# Engineering a nanobody against zebrafish NUDT17

The target is the Nudix hydrolase domain of NUDT17, an m7GpppN-mRNA hydrolase from Danio rerio.

Target sequence: SRGVDVGVAVLLQSANQKLLLTRRASSLRSFPNVWVPPGGHVELDEKLLDAGLRELLEETGLNLSPDEICSRLLGLWESVYPPMLTIGLPKRHHIVTYILLKSSQTHLQIQASLRPDPAEVSACVWVDADLVKAVVSAVDGEKECVQIPADL

The binder is a 125-residue nanobody with three recognition loops, CDR1 to CDR3.

Starting sequence: QVQLVESGGGSVQAGGSLRLSCAASGRTSSIDVMAWFRQAPGKERENVAVIVLKDGSTYYAESVKGRFTISRDNAKNTVYLQMNSLKPEDTAVYYCAALQIIRGPPPFLGLLIYWGQGTQVTVSS

Predicted structure:
């Protein structure tokens, strides 16, 4: 079918400037062992921040309220899936919104509250911002940016 | 599979220099970013320097800016870390890392990370 899937990816930043990644469980059928930010599909009638917090809770056990964090929309990523120009028109458009969540806790304080779901997440790691900047730089210019209306 | 072999570690007096090398072999065409990390006893592993292979952009930890330089030789699939003006606090095991960016279906842009075995650097006062 044709449509637009909306996802959210959460860049949880600690007070001491580290970002959380989760490693996908080795038992998963797609993309096992890949390090990703917490995230997933935005459900019907769900606000982006709520979706991000729900996915964070489901994957890592962190139960953060909107009052405990500062949030900021960083941007979005668009892809066309499958990339099927040789087979016909693309069937799905995927838009992933990246949200920065800033916590007042250090990564060690947050680490103490992590309860990863082993069916989905095999490990968590905190990475420095410079590594994230390098990854972003490596993909810069590969995909079109699409604005998400603020009242989604 | 990507294999990474570090070399160049050793002991040096404060103020001295060392050059680390990291040779990559295997399926290296899929690697997007190379980096050096270090881990001192009792501390977490930390990123030291990063190089983006497609355009040569570099990033450095604040503690090493101006003293360390990451560079590459694409013909040999080798990345270097030139470490100048070494201090005792630079003492650590240094690890090379190769990052493959995975462009999968939403919601993610992800990373596979390959690590070397590490090489010891010791800086005496």
């Amino acid at each position: 079918s044709r449509g637009v899937d909306v996802g959210v990816a959460v860049l949880l930043q600690s007070a001491n400037q580290k970002l959380l990644l989760t490693r996908r469980a080795s038992s998963l059928r797609s993309f096992p062992n890949v390090w990703v930010p917490p995230g997933g599909h935005v459900e019907l009638d769900e606000k982006l921040l709520d979706a991000g917090l729900r996915e964070l809770l489901e994957e890592t056990g962190l139960n953060l309220s909107p009052d405990e964090i500062c949030s900021r929309l960083l941007g979005l990523w668009e892809s066309v899936y499958p990339p099927m120009l040789t087979i016909g028109l693309p069937k799905r458009h995927h838009i992933v919104t990246y949200i920065l969540l800033k916590s007042s806790q250090t990564h060690l304080q947050i680490q103490a509250s992590l309860r990863p779901d082993p069916a989905e997440v095999s490990a968590c790691v905190w990475v420095d911002a410079d590594l994230v900047k390098a990854v972003v730089s490596a993909v810069d210019g590969e995909k079109e940016c699409v604005q998400i209306p603020a009242d989604l | 599979q990507v294999q990474l072999v570090e070399s160049g570690g050793g002991s040096v007096q404060a103020g001295g220099s060392l050059r680390l090398s990291c040779a990559a072999s295997g399926r290296t065409s899929s690697i997007d970013v190379m980096a050096w990390f270090r881990q001192a006893p009792g501390k977490e592993r930390e990123n030291v320097a990063v190089i983006v292979l497609k355009d040569g952009s570099t990033y450095y930890a604040e503690s090493v800016k101006g003293r360390f330089t990451i560079s590459r030789d694409n013909a040999k699939n080798t990345v270097y870390l030139q470490m100048n003006s070494l201090k005792p606090e630079d003492t650590a095991v240094y690890y090379c890392a190769a990052l493959q960016i995975i462009r999968g279906p939403p919601p993610f842009l992800g990373l596979l990370i390959y690590w070397g075995q590490g090489t010891q650097v010791t800086v005496s006062s």

The site combines a target helix running from D130 to V139, strands bearing V34, W35, S79 and Y98, and loops bearing F31 and E142. Numbering is sequential along each chain and follows no antibody scheme.

All structures and binding outcomes here are computed; none is measured experimentally. Each mutant is made from, and compared with, the best design so far, called the template.

## 1. V33L+P107Y

V33 in CDR1 grazes target A134 and A138, while P107 in CDR3 grazes target V96 and Y98. With V33L+P107Y, the complex is predicted to be more stable, and this mutant becomes the template.

L33 rests against target A134, V135 and A138. Y107 meets target D5, G7 and V96 and hydrogen-bonds to H41. Both larger side chains probably fill empty space, though their contributions cannot be separated.

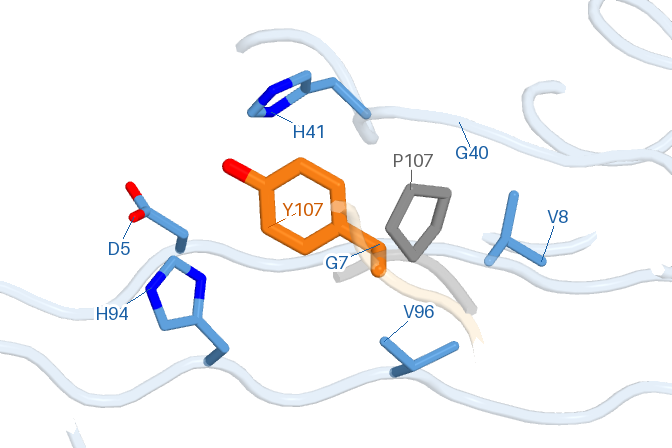
P107Y near target D5, G7, H41 and V96, with the old side chain gray, the new one orange and target residues blue. In every panel, a dashed line is a polar contact in that particular model; the text follows the consensus of the predictions, so the two can differ.

## 2. Q100R+L111Y

In CDR3, Q100 has no lasting target contact; L111 touches target V135 and shares a backbone hydrogen bond with W35. Against the template, Q100R+L111Y is predicted to bind better, and both substitutions are kept.

Y111 preserves the backbone bond and lies against target L21 and W35. Since R100 finds no steady partner, the aromatic ring covering this nonpolar patch is the likelier explanation, although it is not tested alone.

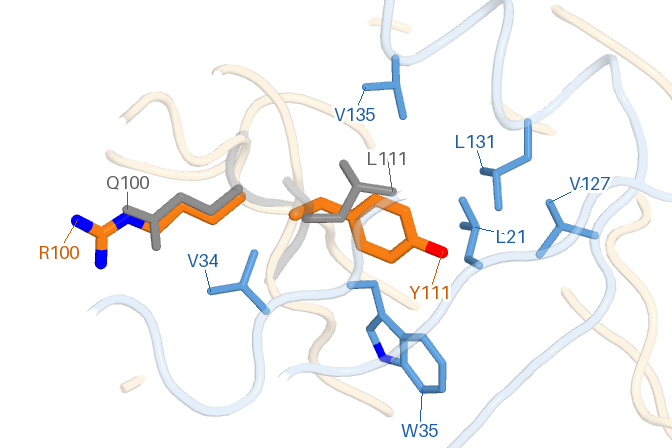
Q100R+L111Y, with target L21, V34, W35 and V135.

## 3. R103L+L109D

R103 in CDR3 forms a salt bridge with target E142. Binder L109 contacts target V135 and V139, and its backbone bonds to Y98. The R103L+L109D change greatly hurts predicted binding, so the template stands.

The mutant cannot be placed reliably on the target. Plausibly, losing a charge pair and pushing a carboxylate against nonpolar valines are both costly.

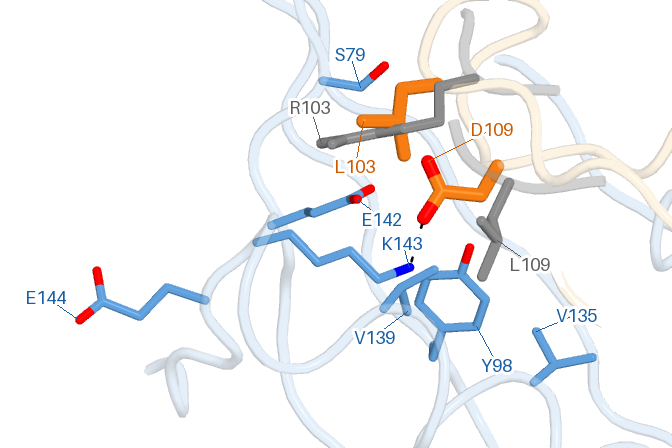
R103L+L109D, with target Y98, V135, V139 and E142.

## 4. P105Y+G110F

Within CDR3, P105 rests on target H94, and G110 skims target V34, W35 and V36. The computed verdict on P105Y+G110F is sharply reduced binding, and neither substitution is kept.

Y105 reaches target F31, Y81 and H94, while F110 reaches target R24, F31, V34 and V36. These added contacts do not explain the loss. Proline restricts the backbone and glycine permits unusual turns, so replacing them may strain the loop.

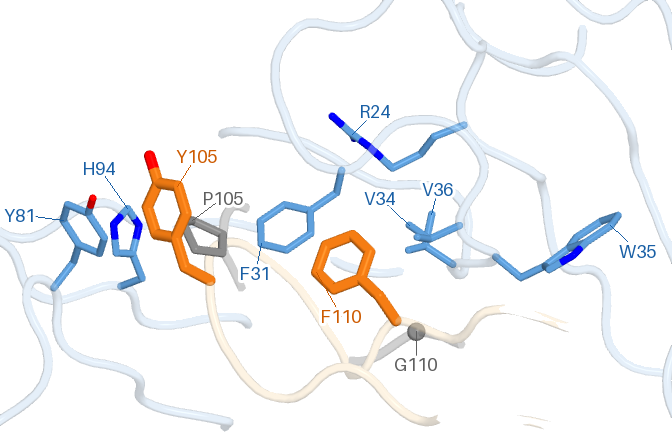
P105Y+G110F, with target R24, F31, V34, Y81 and H94.

## 5. L33V+Y107P

Binder L33 touches target A134 and V135, while Y107 now only brushes target R24, G39, G40, V96 and Y98. The prediction for L33V+Y107P, which restores both starting residues, is that binding deteriorates severely. The template is retained.

No dependable arrangement of the complex emerges. The result supports the value of the pair introduced in mutant 1, without showing which member matters more.

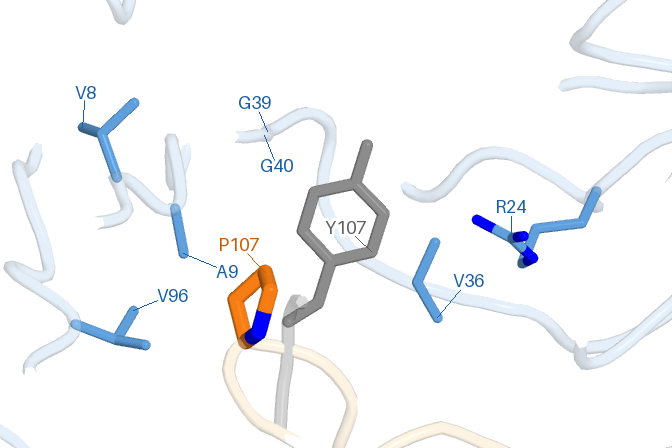
Y107P, with target R24, G39, G40 and V96.

## 6. D55N+I102P

D55 in CDR2 has no persistent partner, and I102 in CDR3 lies against target F31 and V34. If the binder acquires D55N+I102P, the complex is expected to be more stable. This mutant becomes the template.

P102 keeps the same partners, and N55 lightly touches target S137. Elsewhere, the backbone of binder Y107 gains a hydrogen bond to target S79, while binder Y59 trades its bond to target S137 for contact with D130. Proline may hold CDR3 in a suitable shape, and removing a negative charge near an acidic stretch of the target may also contribute.

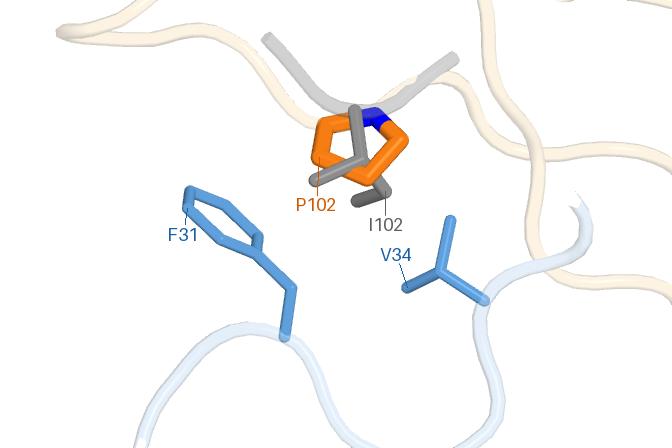
I102P, with target F31 and V34.

## 7. L99G+P106A

In CDR3, L99 grazes target L131 and V135, and P106 nestles among target F31, Y81 and H94. Compared with the template, L99G+P106A is predicted to bind far worse and is discarded.

Its position on the target is uncertain. Alanine probably fills the aromatic cluster less well than proline, and both substitutions could loosen the loop.

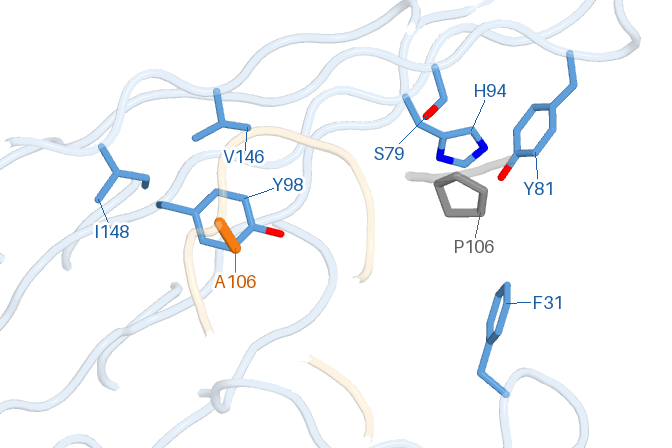
P106A laid onto the template's pose, with target F31, Y81 and H94.

## 8. Y111I+L112I

Binder Y111 covers target L21, W35 and V135, and its neighbor L112 touches target N33 and V34. The Y111I+L112I change hurts modelled binding, leaving the template in place.

I111 retains target W35, including the backbone bond, and V135, but misses L21. I112 loses target N33. Isoleucine, which branches close to the backbone, seems to lack the reach of the residues it replaces.

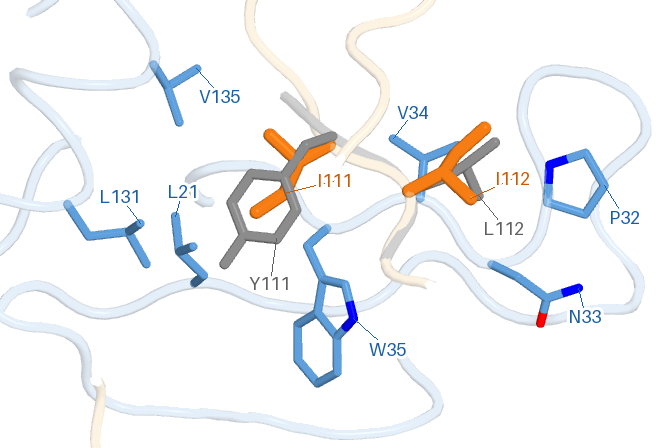
Y111I+L112I, with target L21, N33, V34, W35 and V135.

## 9. V52M+F108A

V52 in CDR2 sits against target A134, S137 and A138; F108 in CDR3 covers target F31, V34 and V36. For V52M+F108A, the predicted verdict is much weaker binding, and the template stays.

The model settles on no trustworthy complex. Removing the phenyl ring likely leaves a hydrophobic gap, while methionine may be too long for the close approach to the helix.

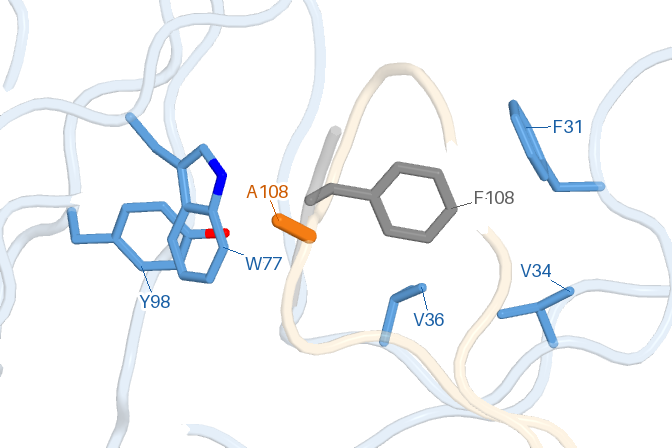
F108A, with target F31, V34 and V36.

## 10. Y59D+Y107N

Y59 in CDR2 lies along target D130, K133 and A134. Binder Y107 touches target E144 and bonds through its backbone to S79. The upshot of Y59D+Y107N is that predicted binding deteriorates greatly, so neither is adopted.

New contacts cannot be assigned with confidence. Both substitutions remove aromatic surface, and an aspartate at 59 could repel target D130.

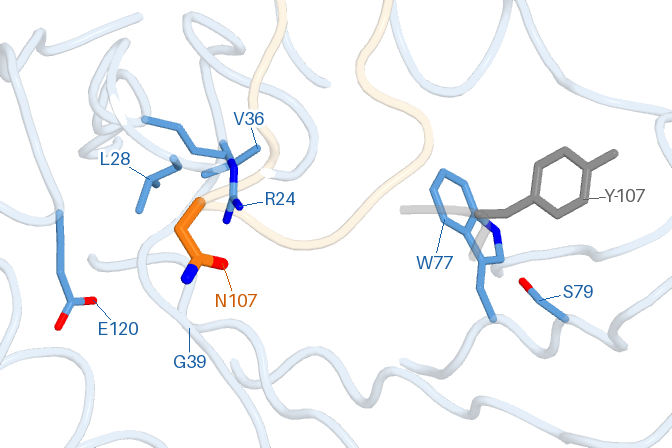
Y107N laid onto the template's pose, with target R24, W77 and S79.

## 11. Y107R+Y111T

These CDR3 tyrosines hold separate patches: Y107 at target S79 and E144, and Y111 at target L21, W35 and V135. With Y107R+Y111T, the complex is expected to be far less stable. The template is unchanged.

The binder shifts. R107 forms a salt bridge with target E59 and bonds to the backbone of G39, but approaches the positive R24. T111 keeps the backbone bond yet loses the packing against target L21 and W35. Repulsion and lost packing may outweigh the new polar contacts.

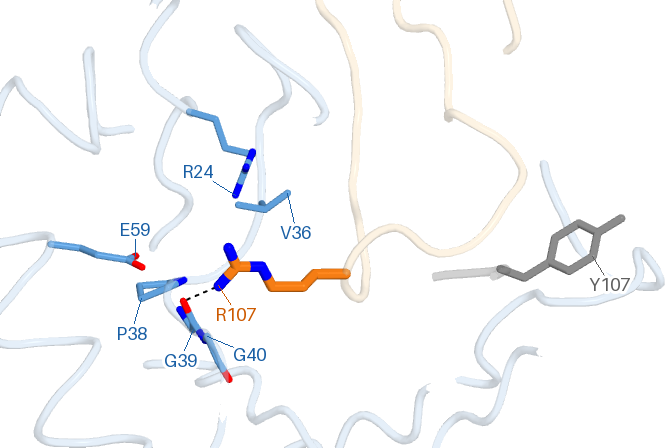
Y107R with the old binder laid onto the new pose, near target R24, G39 and E59.

## 12. D32R+F108L

D32 in CDR1 just reaches target A138, while binder F108 covers target F31, V34 and V36. Set against the template, D32R+F108L is computed to bind worse and is dropped.

R32 bonds to the backbone of target A138 and pairs with E142, but binder R103 loses its own bridge to that glutamate. L108 contacts target W77 in place of the former patch. The mutant apparently exchanges one salt bridge for another while surrendering useful packing.

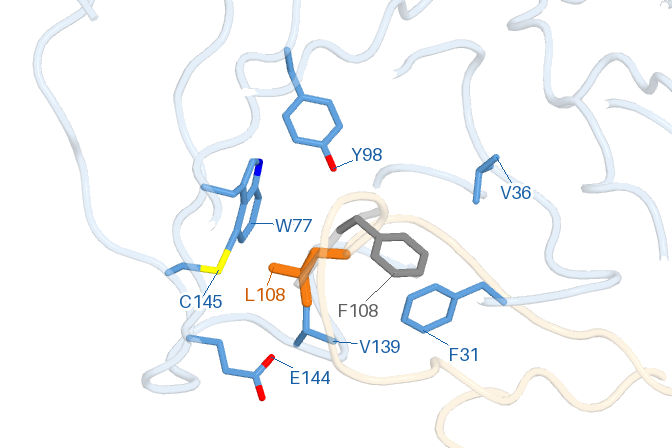
F108L, with target F31, V36 and W77.

## 13. L33Q+L109F

Binder L33 meets target A134, V135 and A138, and binder L109 sits among target P37, W77, Y98, V132 and V135. The L33Q+L109F change is predicted to hurt binding badly and is not carried forward.

No convincing placement is found. Glutamine brings a polar amide to a nonpolar helix face, and phenylalanine may overfill the pocket; either could be responsible.

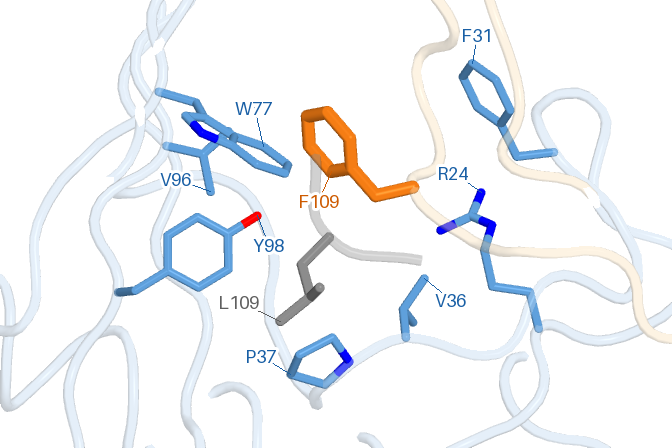
L109F laid onto the template's pose, with target P37, W77 and Y98.

## 14. Y107P+Y111L

In the template, Y107 engages target S79 and E144, and Y111 spans target L21, W35 and V135. The modelled verdict on Y107P+Y111L, a return to the starting residues, is greatly reduced binding. The tyrosines stay.

P107 contacts target W77, E78, S79, H94 and V96, with a backbone bond to Y98. L111 keeps its backbone bond but no longer lies against target L21 or W35. Binder P106 and L109 lose target H94 and P37 respectively, suggesting a wider disturbance of CDR3.

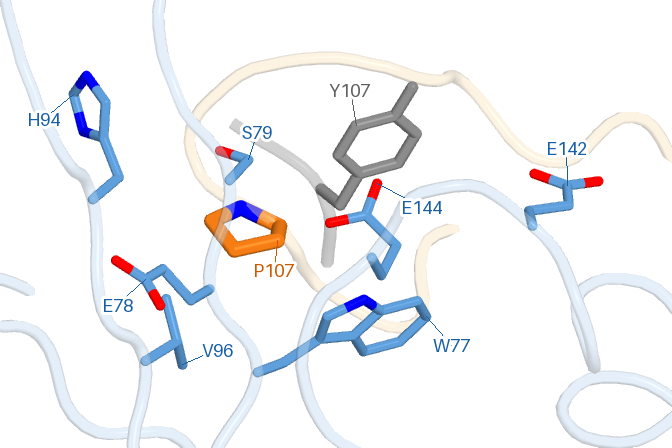
Y107P, with target W77, E78, S79, H94 and V96.

## 15. S57D+Y111I

S57 in CDR2 brushes target S137, while binder Y111 rests on target L21, W35 and V135. The takeaway for S57D+Y111I is that predicted binding deteriorates, so the template remains.

D57 gains a hydrogen bond to target S137. As in mutant 8, however, I111 misses target L21, and binder Y107 loses its bond to target S79. The repetition points toward Y111I, though each mutant carries a second substitution.

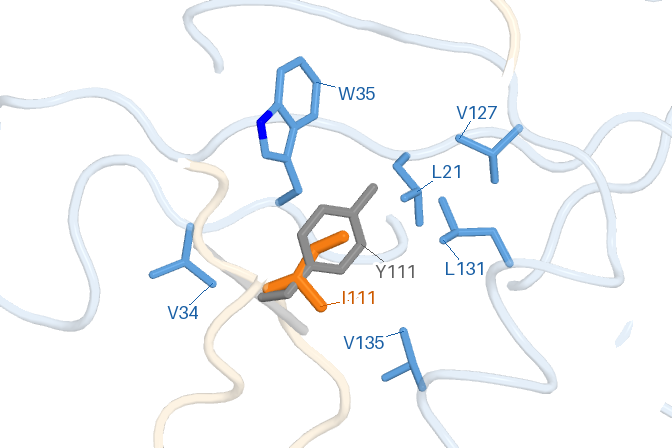
Y111I, with target L21, W35 and V135.

## 16. V52M+Y107T

Binder V52 faces target A134, S137 and A138, and binder Y107 adjoins target S79 and E144. Given V52M+Y107T, the complex is predicted to be much less stable, and the mutant is set aside.

The modelled complex is too uncertain to interpret. Methionine may crowd the helix, as proposed for mutant 9, but losing the tyrosine could equally account for the result.

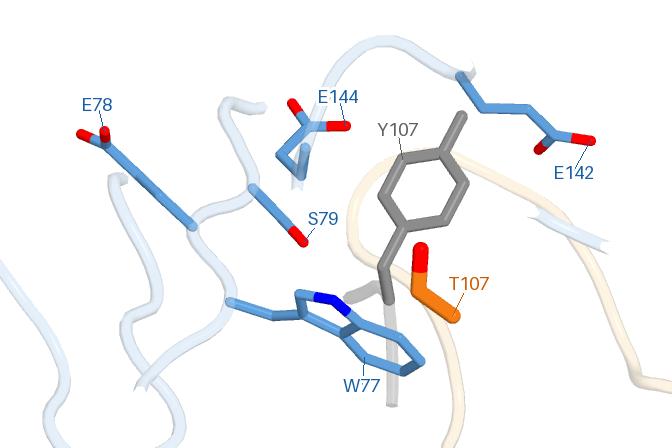
Y107T laid onto the template's pose, with target W77, S79 and E144.

## The final design and what the target favors

The best design is mutant 6, carrying V33L+D55N+Q100R+I102P+P107Y+L111Y. It is predicted to bind far better than the starting nanobody, with a confidently modelled interface.

Final sequence: QVQLVESGGGSVQAGGSLRLSCAASGRTSSIDLMAWFRQAPGKERENVAVIVLKNGSTYYAESVKGRFTISRDNAKNTVYLQMNSLKPEDTAVYYCAALRIPRGPPYFLGYLIYWGQGTQVTVSS

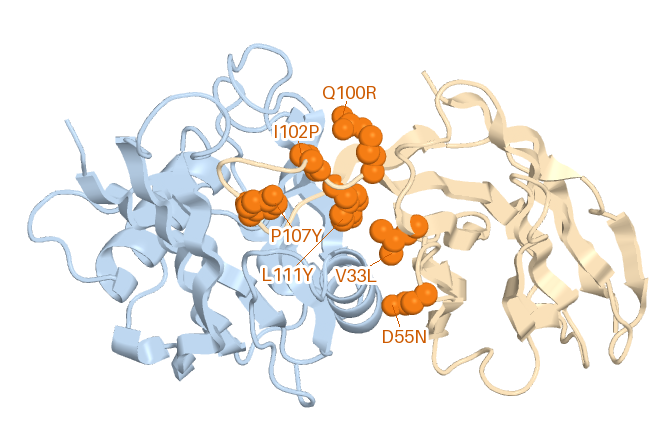
The whole final complex, with the target pale blue, the binder pale orange and side chains that differ from the start as orange spheres.

Because substitutions come in pairs, preferences at single positions are inferences. Along the target helix, the predictions favor fitted, largely nonpolar side chains: binder L33, V52 and Y59. At the edges, binder K54 bonds to the target backbone, and binder R103 pairs with target E142.

CDR3 carries most of the interface. The predictions favor prolines at 102, 105 and 106 against the target's aromatic residues, phenylalanine at 108, leucine in the pocket at 109, and glycine at 110. They also favor tyrosine at 107, although its partners vary between models, and at 111, where the ring reaches target L21 while the backbone pairs with W35.

They disfavor polar or charged groups on the nonpolar patches, smaller replacements for the aromatic residues, and extra bulk at 52, 105, 109 or 110. A new salt bridge or hydrogen bond is not expected to help if it comes at the cost of this packing.